User: The target is a cyclic-phosphate processing Receiver domain-containing protein from Flavobacteriaceae, possibly just one domain of it.

Target sequence: MKKLFLDDVRTIDMIYDKSMESEFDIVRTFDEFVAYINKNGLPNYISFDNDLGLGEDGKIAPDGLAAAKWLVYESGLDLKDLEFYVHSANPVAAEQIKGLLTNYIKHLKATE

The starting binder is a nanobody, with this sequence: EVQLVESGGGLVQAGGSLRLSCVASGITSNLDAMAWYRQPPGNERDWVATILGSRTKYADSVKGRFTVSRDNAKNTLYLQMNSLEPEDTATYYCWDIVNDIWGQGTLVTVSS

Predicted structure:
């Protein structure tokens, strides 16, 4: 099972050891993230950036927090065994993504 | 700084109804990912209901009797409890999933 790396510009070796590059698939946008997971199912590990740049309309694109929210609110997937990391340097966004995923997964384990 | 305060608990006869409120104060954006739990006397905290964006989910024991809703203008989460049974006797807590913050609880006692 491939790990998933969500980042609009960076490569795996900028965040992880270069030897890990073959372990990841890369998606560059919110829409690619959703399409990847709808096609392939939930990866065992997801690495999130937050800032995903501008969309085709020149406005700020949906970000990594939007991807995490889609995963929790809309995907319908069982996240109990998901591992994740937030590789964003944005401390506010990183705390929000971490809080949502960590606490929701803890809740799932306590209720299911 | 961020606080959740539950209210609306009390003594009610079996078959009756109560509406619980959970008011958020401090630095909170919205009630986007929230849950209700309850702790029966002498027992562990049990999940009751969850609201994630527009999606709601209920424990089997309360389905059809309890409804979660929110009023973002008032920063308030509601739990409407109908057809109450003595087994519903518990202290009810609201939980902010993203921030991992719990209210102090409101006691509901259902007499037969």
């Amino acid at each position: 099972m491939k790990k998933l790396f969500l980042d609009d510009v960076r490569t795996i070796d900028m965040i992880y050891d270069k030897s890990m590059e073959s372990e990841f698939d890369i998606v560059r946008t919110f829409d690619e993230f959703v399409a990847y997971i709808n096609k392939n199912g939930l990866p065992n590990y997801i690495s999130f950036d937050n800032d995903l740049g501008l969309g085709e309309d020149g406005k700020i694109a949906p970000d990594g927090l939007a991807a995490a929210k889609w995963l929790v609110y809309e995907s319908g997937l069982d996240l109990k065994d998901l591992e994740f990391y937030v590789h964003s340097a944005n401390p506010v966004a990183a705390e929000q993504i971490k809080g949502l995923l960590t606490n929701y997964i803890k809740h799932l384990k306590a209720t299911e | 700084e961020v606080q959740l305060v539950e209210s609306g608990g009390g003594l009610v006869q079996a078959g009756g109804s109560l509406r619980l409120s959970c008011v958020a104060s401090g630095i909170t954006s919205n009630l986007d990912a929230m849950a209700w739990y309850r702790q029966p006397p002498g027992n562990e905290r049990d999940w009751v209901a969850t609201i994630l964006g527009s999606r709601t989910k209920y424990a089997d024991s309360v389905k059809g009797r309890f409804t979660v809703s929110r009023d973002n203008a008032k920063n308030t989460l509601y739990l409407q409890m109908n057809s109450l049974e003595p087994e519903d006797t518990a202290t009810y807590y609201c939980w902010d999933i993203v921030n991992d913050i719990w209210g102090q609880g409101t006691l509901v006692t259902v007499s037969s």

Where does it sit?

Expert: On a helical surface that includes target K69, V72, Y73 and E74, along with Q96, L100, N103, Y104, H107 and T111. All structures and outcomes here are computed, with no affinity measured. Numbering runs sequentially along each chain rather than by an antibody scheme. Each mutant is built on and compared with the baseline, the best design so far.

User: Binder D32 in CDR1 forms a salt bridge with target K69 and rests on Y73, while L52 in CDR2 lies against target V72, Y73 and Y104. Do D32M and L52G together improve recognition?

Expert: No, predicted recognition worsens sharply, and no reliable binding geometry emerges. Methionine gives up the charge and glycine removes a hydrophobic side chain, so either could be responsible.

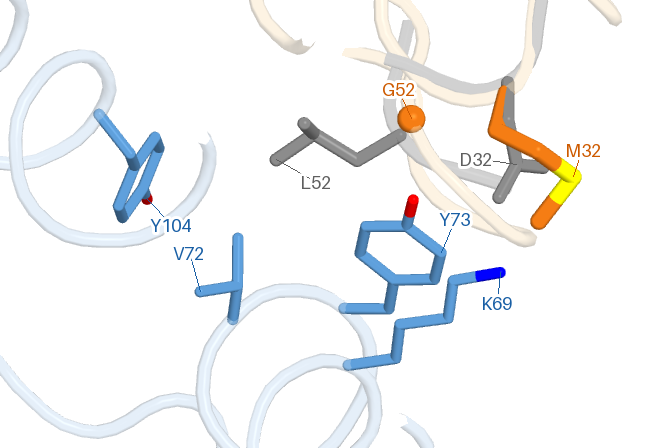
D32M and L52G laid onto the baseline pose near target K69, V72, Y73 and Y104, with old side chains gray, new ones orange and target residues blue. Each close-up shows one of several predicted models, with close polar atoms joined by dashes; the text counts only contacts that most of the models share.

User: In CDR3, binder I97 packs against target N103 and Y104, and V98 against L100. Both hydrogen-bond to N103 through their backbones. Does I97M with V98Q hurt or help?

Expert: It hurts predicted binding. M97 keeps the old contacts and adds target H107. Q98 hydrogen-bonds to the backbone of target Q96 but loses L100 and N103. That trade may be the cost, though neither substitution is isolated.

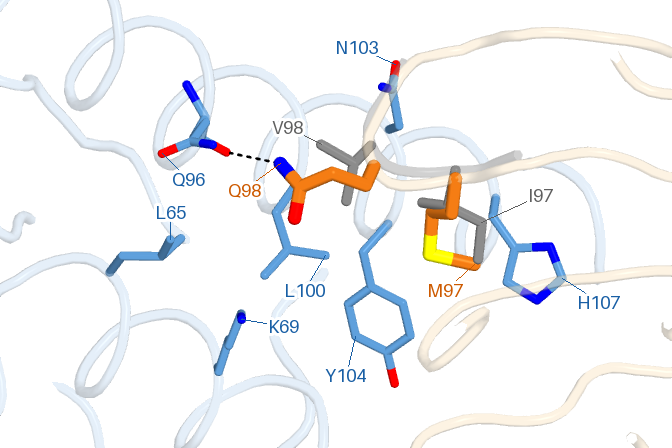
I97M and V98Q with target Q96, L100, N103, Y104 and H107.

User: Back to binder L52, against target V72, Y73 and Y104. Does L52I leave binding intact?

Expert: No, it severely impairs predicted binding, leaving the placement uncertain. Isoleucine is similarly hydrophobic but branches nearer the backbone, so this patch probably selects for leucine's shape.

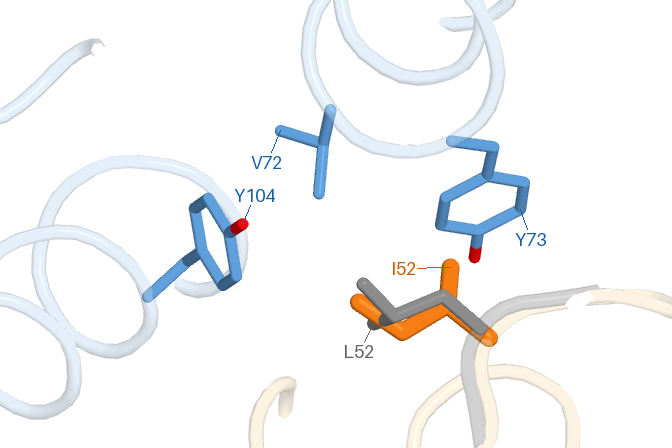
L52I overlaid on the baseline pose beside target V72, Y73 and Y104.

User: Binder D32 pairs with target K69, and G53 in CDR2 only grazes Y73. Are D32S and G53S together tolerated without loss of affinity?

Expert: No, much of the predicted affinity is lost, and the model settles on no dependable pose. Serine cannot form the salt bridge, and replacing glycine may strain the loop. The effects cannot be separated.

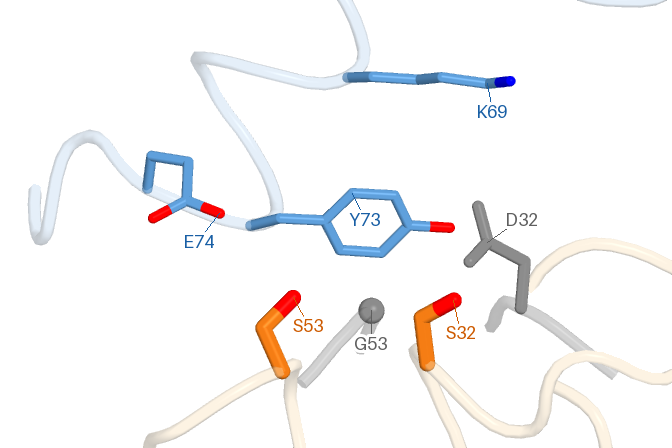
D32S and G53S near target K69, Y73 and E74.

User: I'm thinking about D32E, at that same salt bridge, plus R55I. Binder R55 in CDR2 hydrogen-bonds to the backbone of target Y73. Worth it?

Expert: Probably not; binding is predicted to fall steeply, with no trustworthy pose. Glutamate retains the charge, whereas isoleucine's side chain cannot hydrogen-bond. That makes R55I the likelier cause, without proving it.

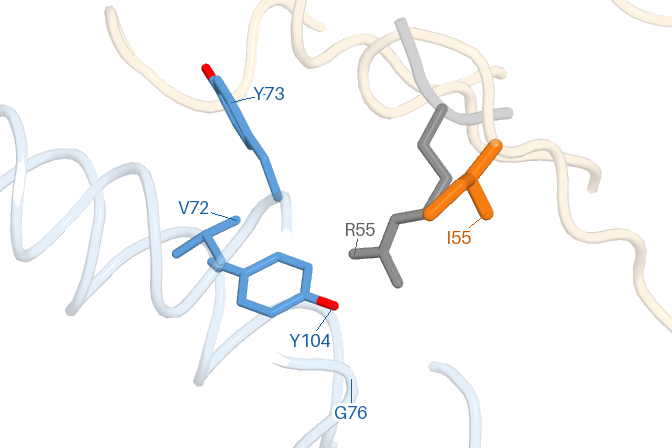
R55I near target V72, Y73, G76 and Y104.

User: Binder V98 leans on target L100, with its backbone bonded to N103. Does the V98S mutant bind less well than the baseline?

Expert: Yes, far less well in the prediction, and its position on the target becomes unclear. Serine could still supply the backbone bond, so the likely loss is valine's nonpolar packing against L100.

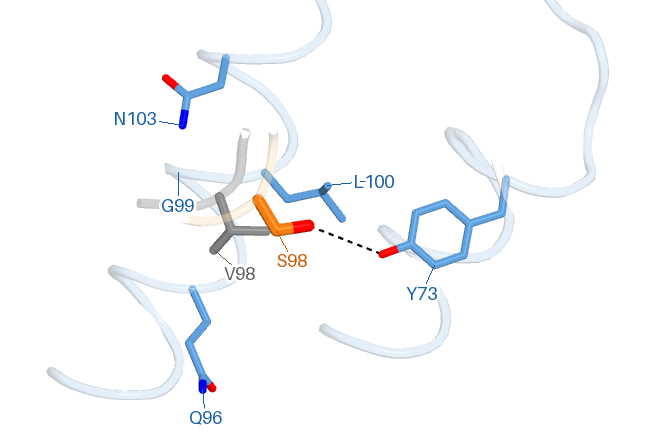
V98S with target Y73, Q96, L100 and N103.

User: Neither binder N30 in CDR1 nor K57 in CDR2 touches the target consistently. Do N30D and K57H confer improved recognition?

Expert: Yes, predicted recognition improves, and this mutant becomes the baseline. D30 just brushes target K69, H57 makes no lasting contact, and binder R55 gains a salt bridge with target E74. The effect may be indirect or electrostatic, and neither substitution can take sole credit.

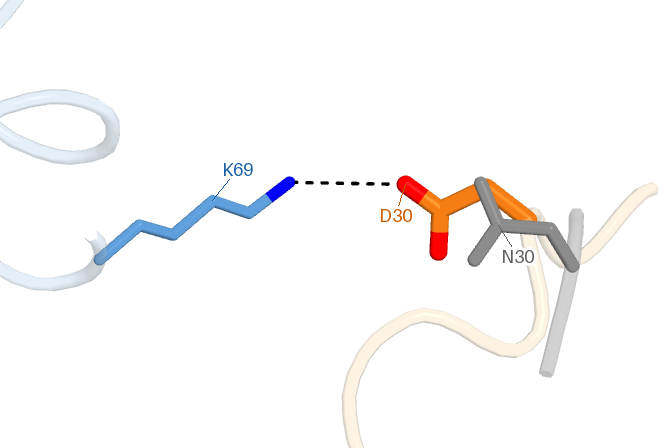
N30D beside target K69.

User: Binder R55 now engages both target E74 and the Y73 backbone, while its neighbour S54 scarcely reaches E74. Say whether S54R with R55N hurts or helps.

Expert: It helps predicted binding, so both carry forward. R54 has no stable contact. N55 keeps the Y73 backbone bond and hydrogen-bonds to E74 in place of the salt bridge. A shorter polar side chain may make these bonds with less flexibility to lose, though the pair leaves that unproven.

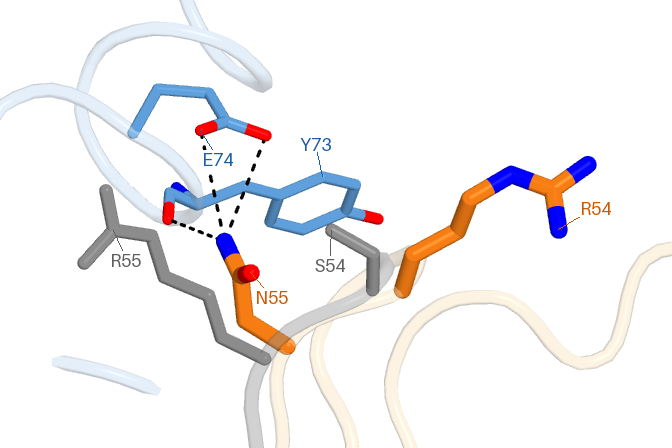
S54R and R55N with target Y73 and E74.

User: Binder D100 in CDR3 rests against target N103. Does D100N leave binding intact?

Expert: Yes, predicted binding is essentially untouched, and the baseline stays. N100 makes the same contact. The starting design's salt bridge from D100 to target K106 is already absent in this baseline, so the charge seems dispensable.

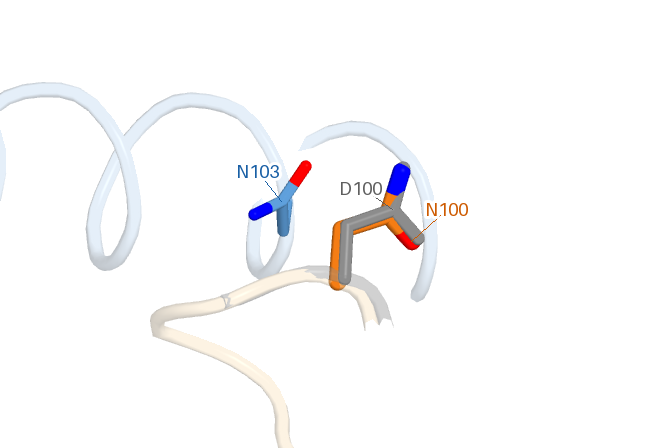
D100N beside target N103.

User: Binder D32 now hydrogen-bonds to target Y73, besides packing against it and pairing with K69. Is D32E alone tolerated?

Expert: Yes, with predicted affinity about unchanged, so the baseline keeps D32. Glutamate preserves all those interactions, suggesting there is room for a longer acid. This points further toward R55I in the earlier pair, although the background differs.

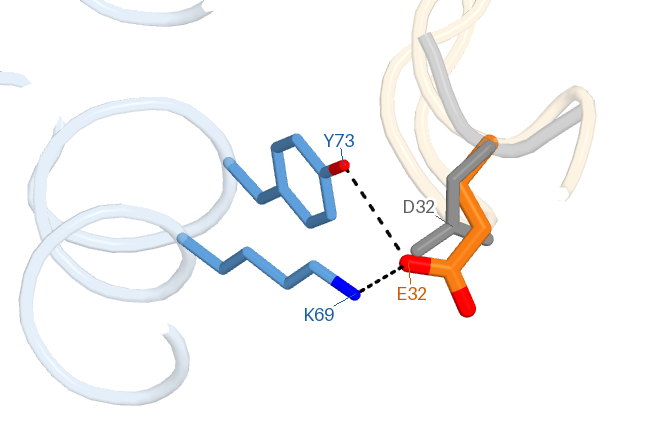
D32E with target K69 and Y73.

User: What about reverting with D30N and R54S? Binder D30 only skims target K69, and R54 has no regular partner. Worth it?

Expert: Not for binding; no real change is expected, and the baseline retains D30 and R54. Neither restored residue holds a target contact. By inference, K57H and R55N account for most of the earlier gains, though the contacts do not explain how H57 would help.

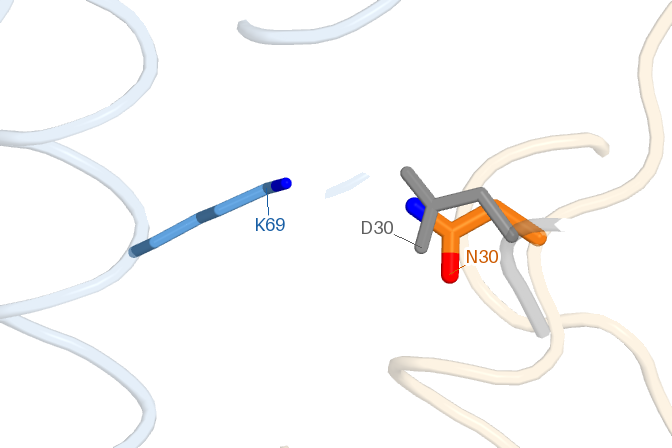
D30N near target K69.

User: Binder I97 sits against target N103 and Y104, with a backbone bond to N103. Does the I97K mutant bind less well than the baseline?

Expert: Yes, it is predicted to bind much less well, with no convincing pose. Lysine probably forces a charge into a snug spot suited to a nonpolar side chain.

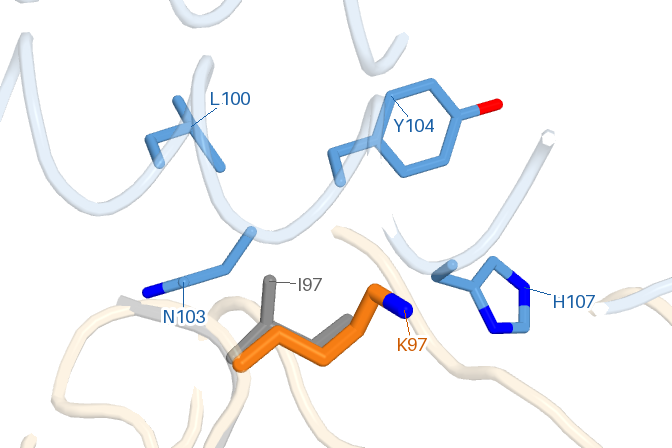
I97K placed on the baseline pose among target L100, N103, Y104 and H107.

User: Take binder D32, on target K69 and Y73, together with I97, on N103 and Y104. Do D32S and I97N improve recognition?

Expert: No, computed recognition is far worse, and the docking is unresolved. The mutant gives up both an acid and a hydrophobic side chain. Either loss could plausibly explain it.

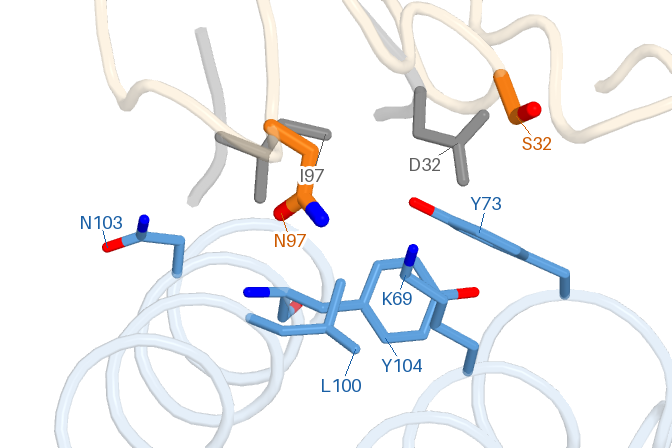
D32S and I97N with target K69, Y73, N103 and Y104.

User: Binder N99 in CDR3 makes no persistent contact with the target. Does N99Y hurt or help?

Expert: It helps predicted binding, and Y99 joins the baseline. The tyrosine hydrogen-bonds to target Q96. Its greater reach probably lets it meet a partner that asparagine misses.

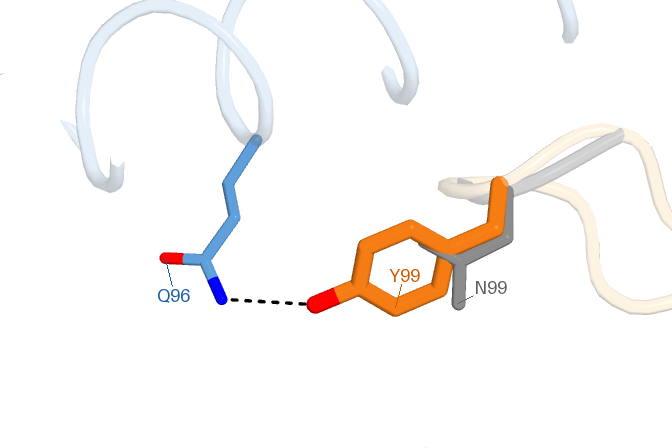
N99Y beside target Q96.

User: Binder Y99 now bonds to target Q96, and D32 still holds K69 and Y73. Does D32Y with Y99D leave binding intact?

Expert: No, predicted binding is badly impaired, and no pose can be trusted. Y32 puts a bulky neutral ring where the acid sits, while D99 is probably too short to reach Q96. Their separate costs are unknown.

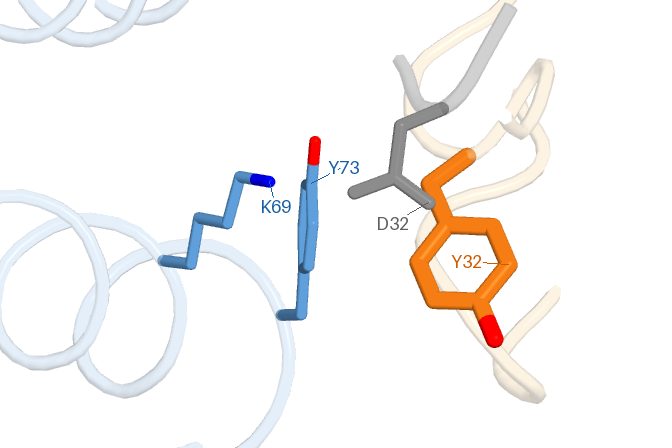
D32Y near target K69 and Y73.

User: Binder T50 in CDR2 now only lightly touches target H107. V98 packs against target Q96 and L100 and keeps its backbone bond to N103. Are T50Y and V98R together tolerated?

Expert: No, predicted affinity drops greatly. Y50 packs against target Y104 and H107, and binder D30 gains a salt bridge with K69. R98 still contacts Q96 and L100, but loses the N103 bond and brings its positive charge close to target K69. Repulsion and the lost bond plausibly outweigh the additions, though Y50 could also disturb the fit.

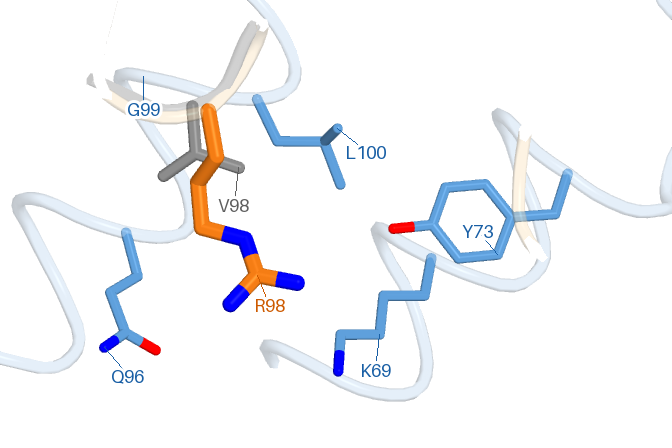
V98R among target K69, Y73, Q96 and L100.

User: With Y99 in place, binder D32 still pairs with target K69 and both bonds to and packs against Y73. Is D32E worth it on this baseline?

Expert: Not for binding; little change is expected, so D32 stays. E32 keeps the salt bridge and packing but loses the hydrogen bond to Y73, suggesting that this bond contributes little.

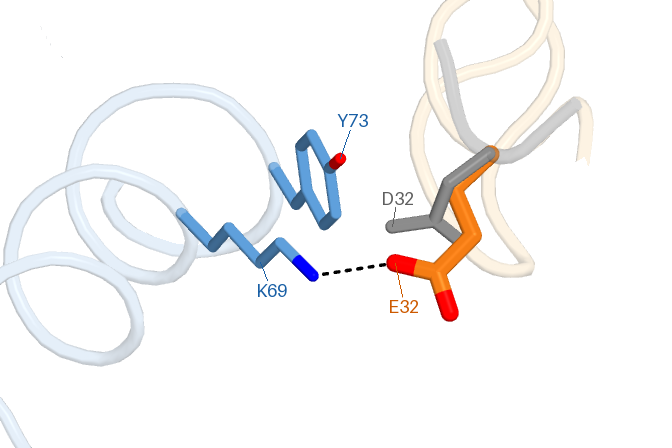
D32E in the Y99 background, with target K69 and Y73.

User: Which design is best overall?

Expert: The baseline carrying N30D, S54R, R55N, K57H and N99Y. It is predicted to bind far better than the start, with a confidently modelled interface.

Its sequence is: EVQLVESGGGLVQAGGSLRLSCVASGITSDLDAMAWYRQPPGNERDWVATILGRNTHYADSVKGRFTVSRDNAKNTLYLQMNSLEPEDTATYYCWDIVYDIWGQGTLVTVSS

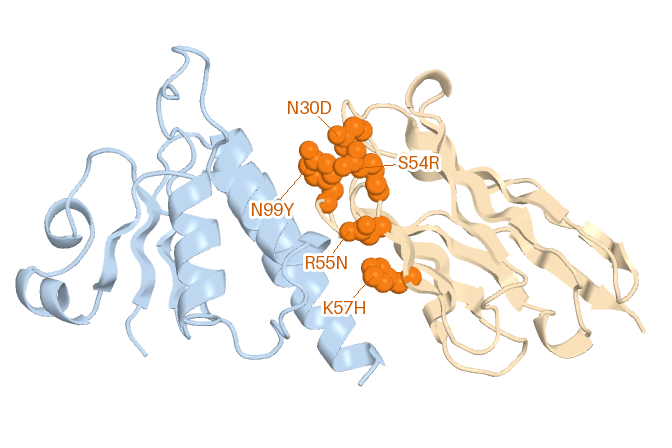
The whole final complex, with the target pale blue, the binder pale orange and side chains that differ from the start as orange spheres.

User: What does this target want from a binder?

Expert: The predictions favor precise hydrophobic packing bordered by polar contacts. That means leucine at binder 52 against target V72, Y73 and Y104, isoleucine at 97 against N103 and Y104, and valine at 98 against L100. The backbones of 97 and 98 bond to target N103.

Around that core, they favor aspartate or glutamate at binder 32 for target K69, although the acid is only ever removed alongside another substitution. Asparagine at 55 suits target E74 and the Y73 backbone, and tyrosine at 99 reaches Q96. Histidine at 57 is worth keeping, for unclear reasons, while 30, 54 and 100 accept the alternatives tried.

Binder A33 on target Y73, and Y37, W47 and W95 around target H107, persist in the interface but are never varied, so their importance is untested.

The clearest things to avoid, by these predictions, are isoleucine at binder 52, lysine at 97 and serine at 98. Paired substitutions also caution against a nonpolar residue at 55 and a positive charge at 98, close to target K69.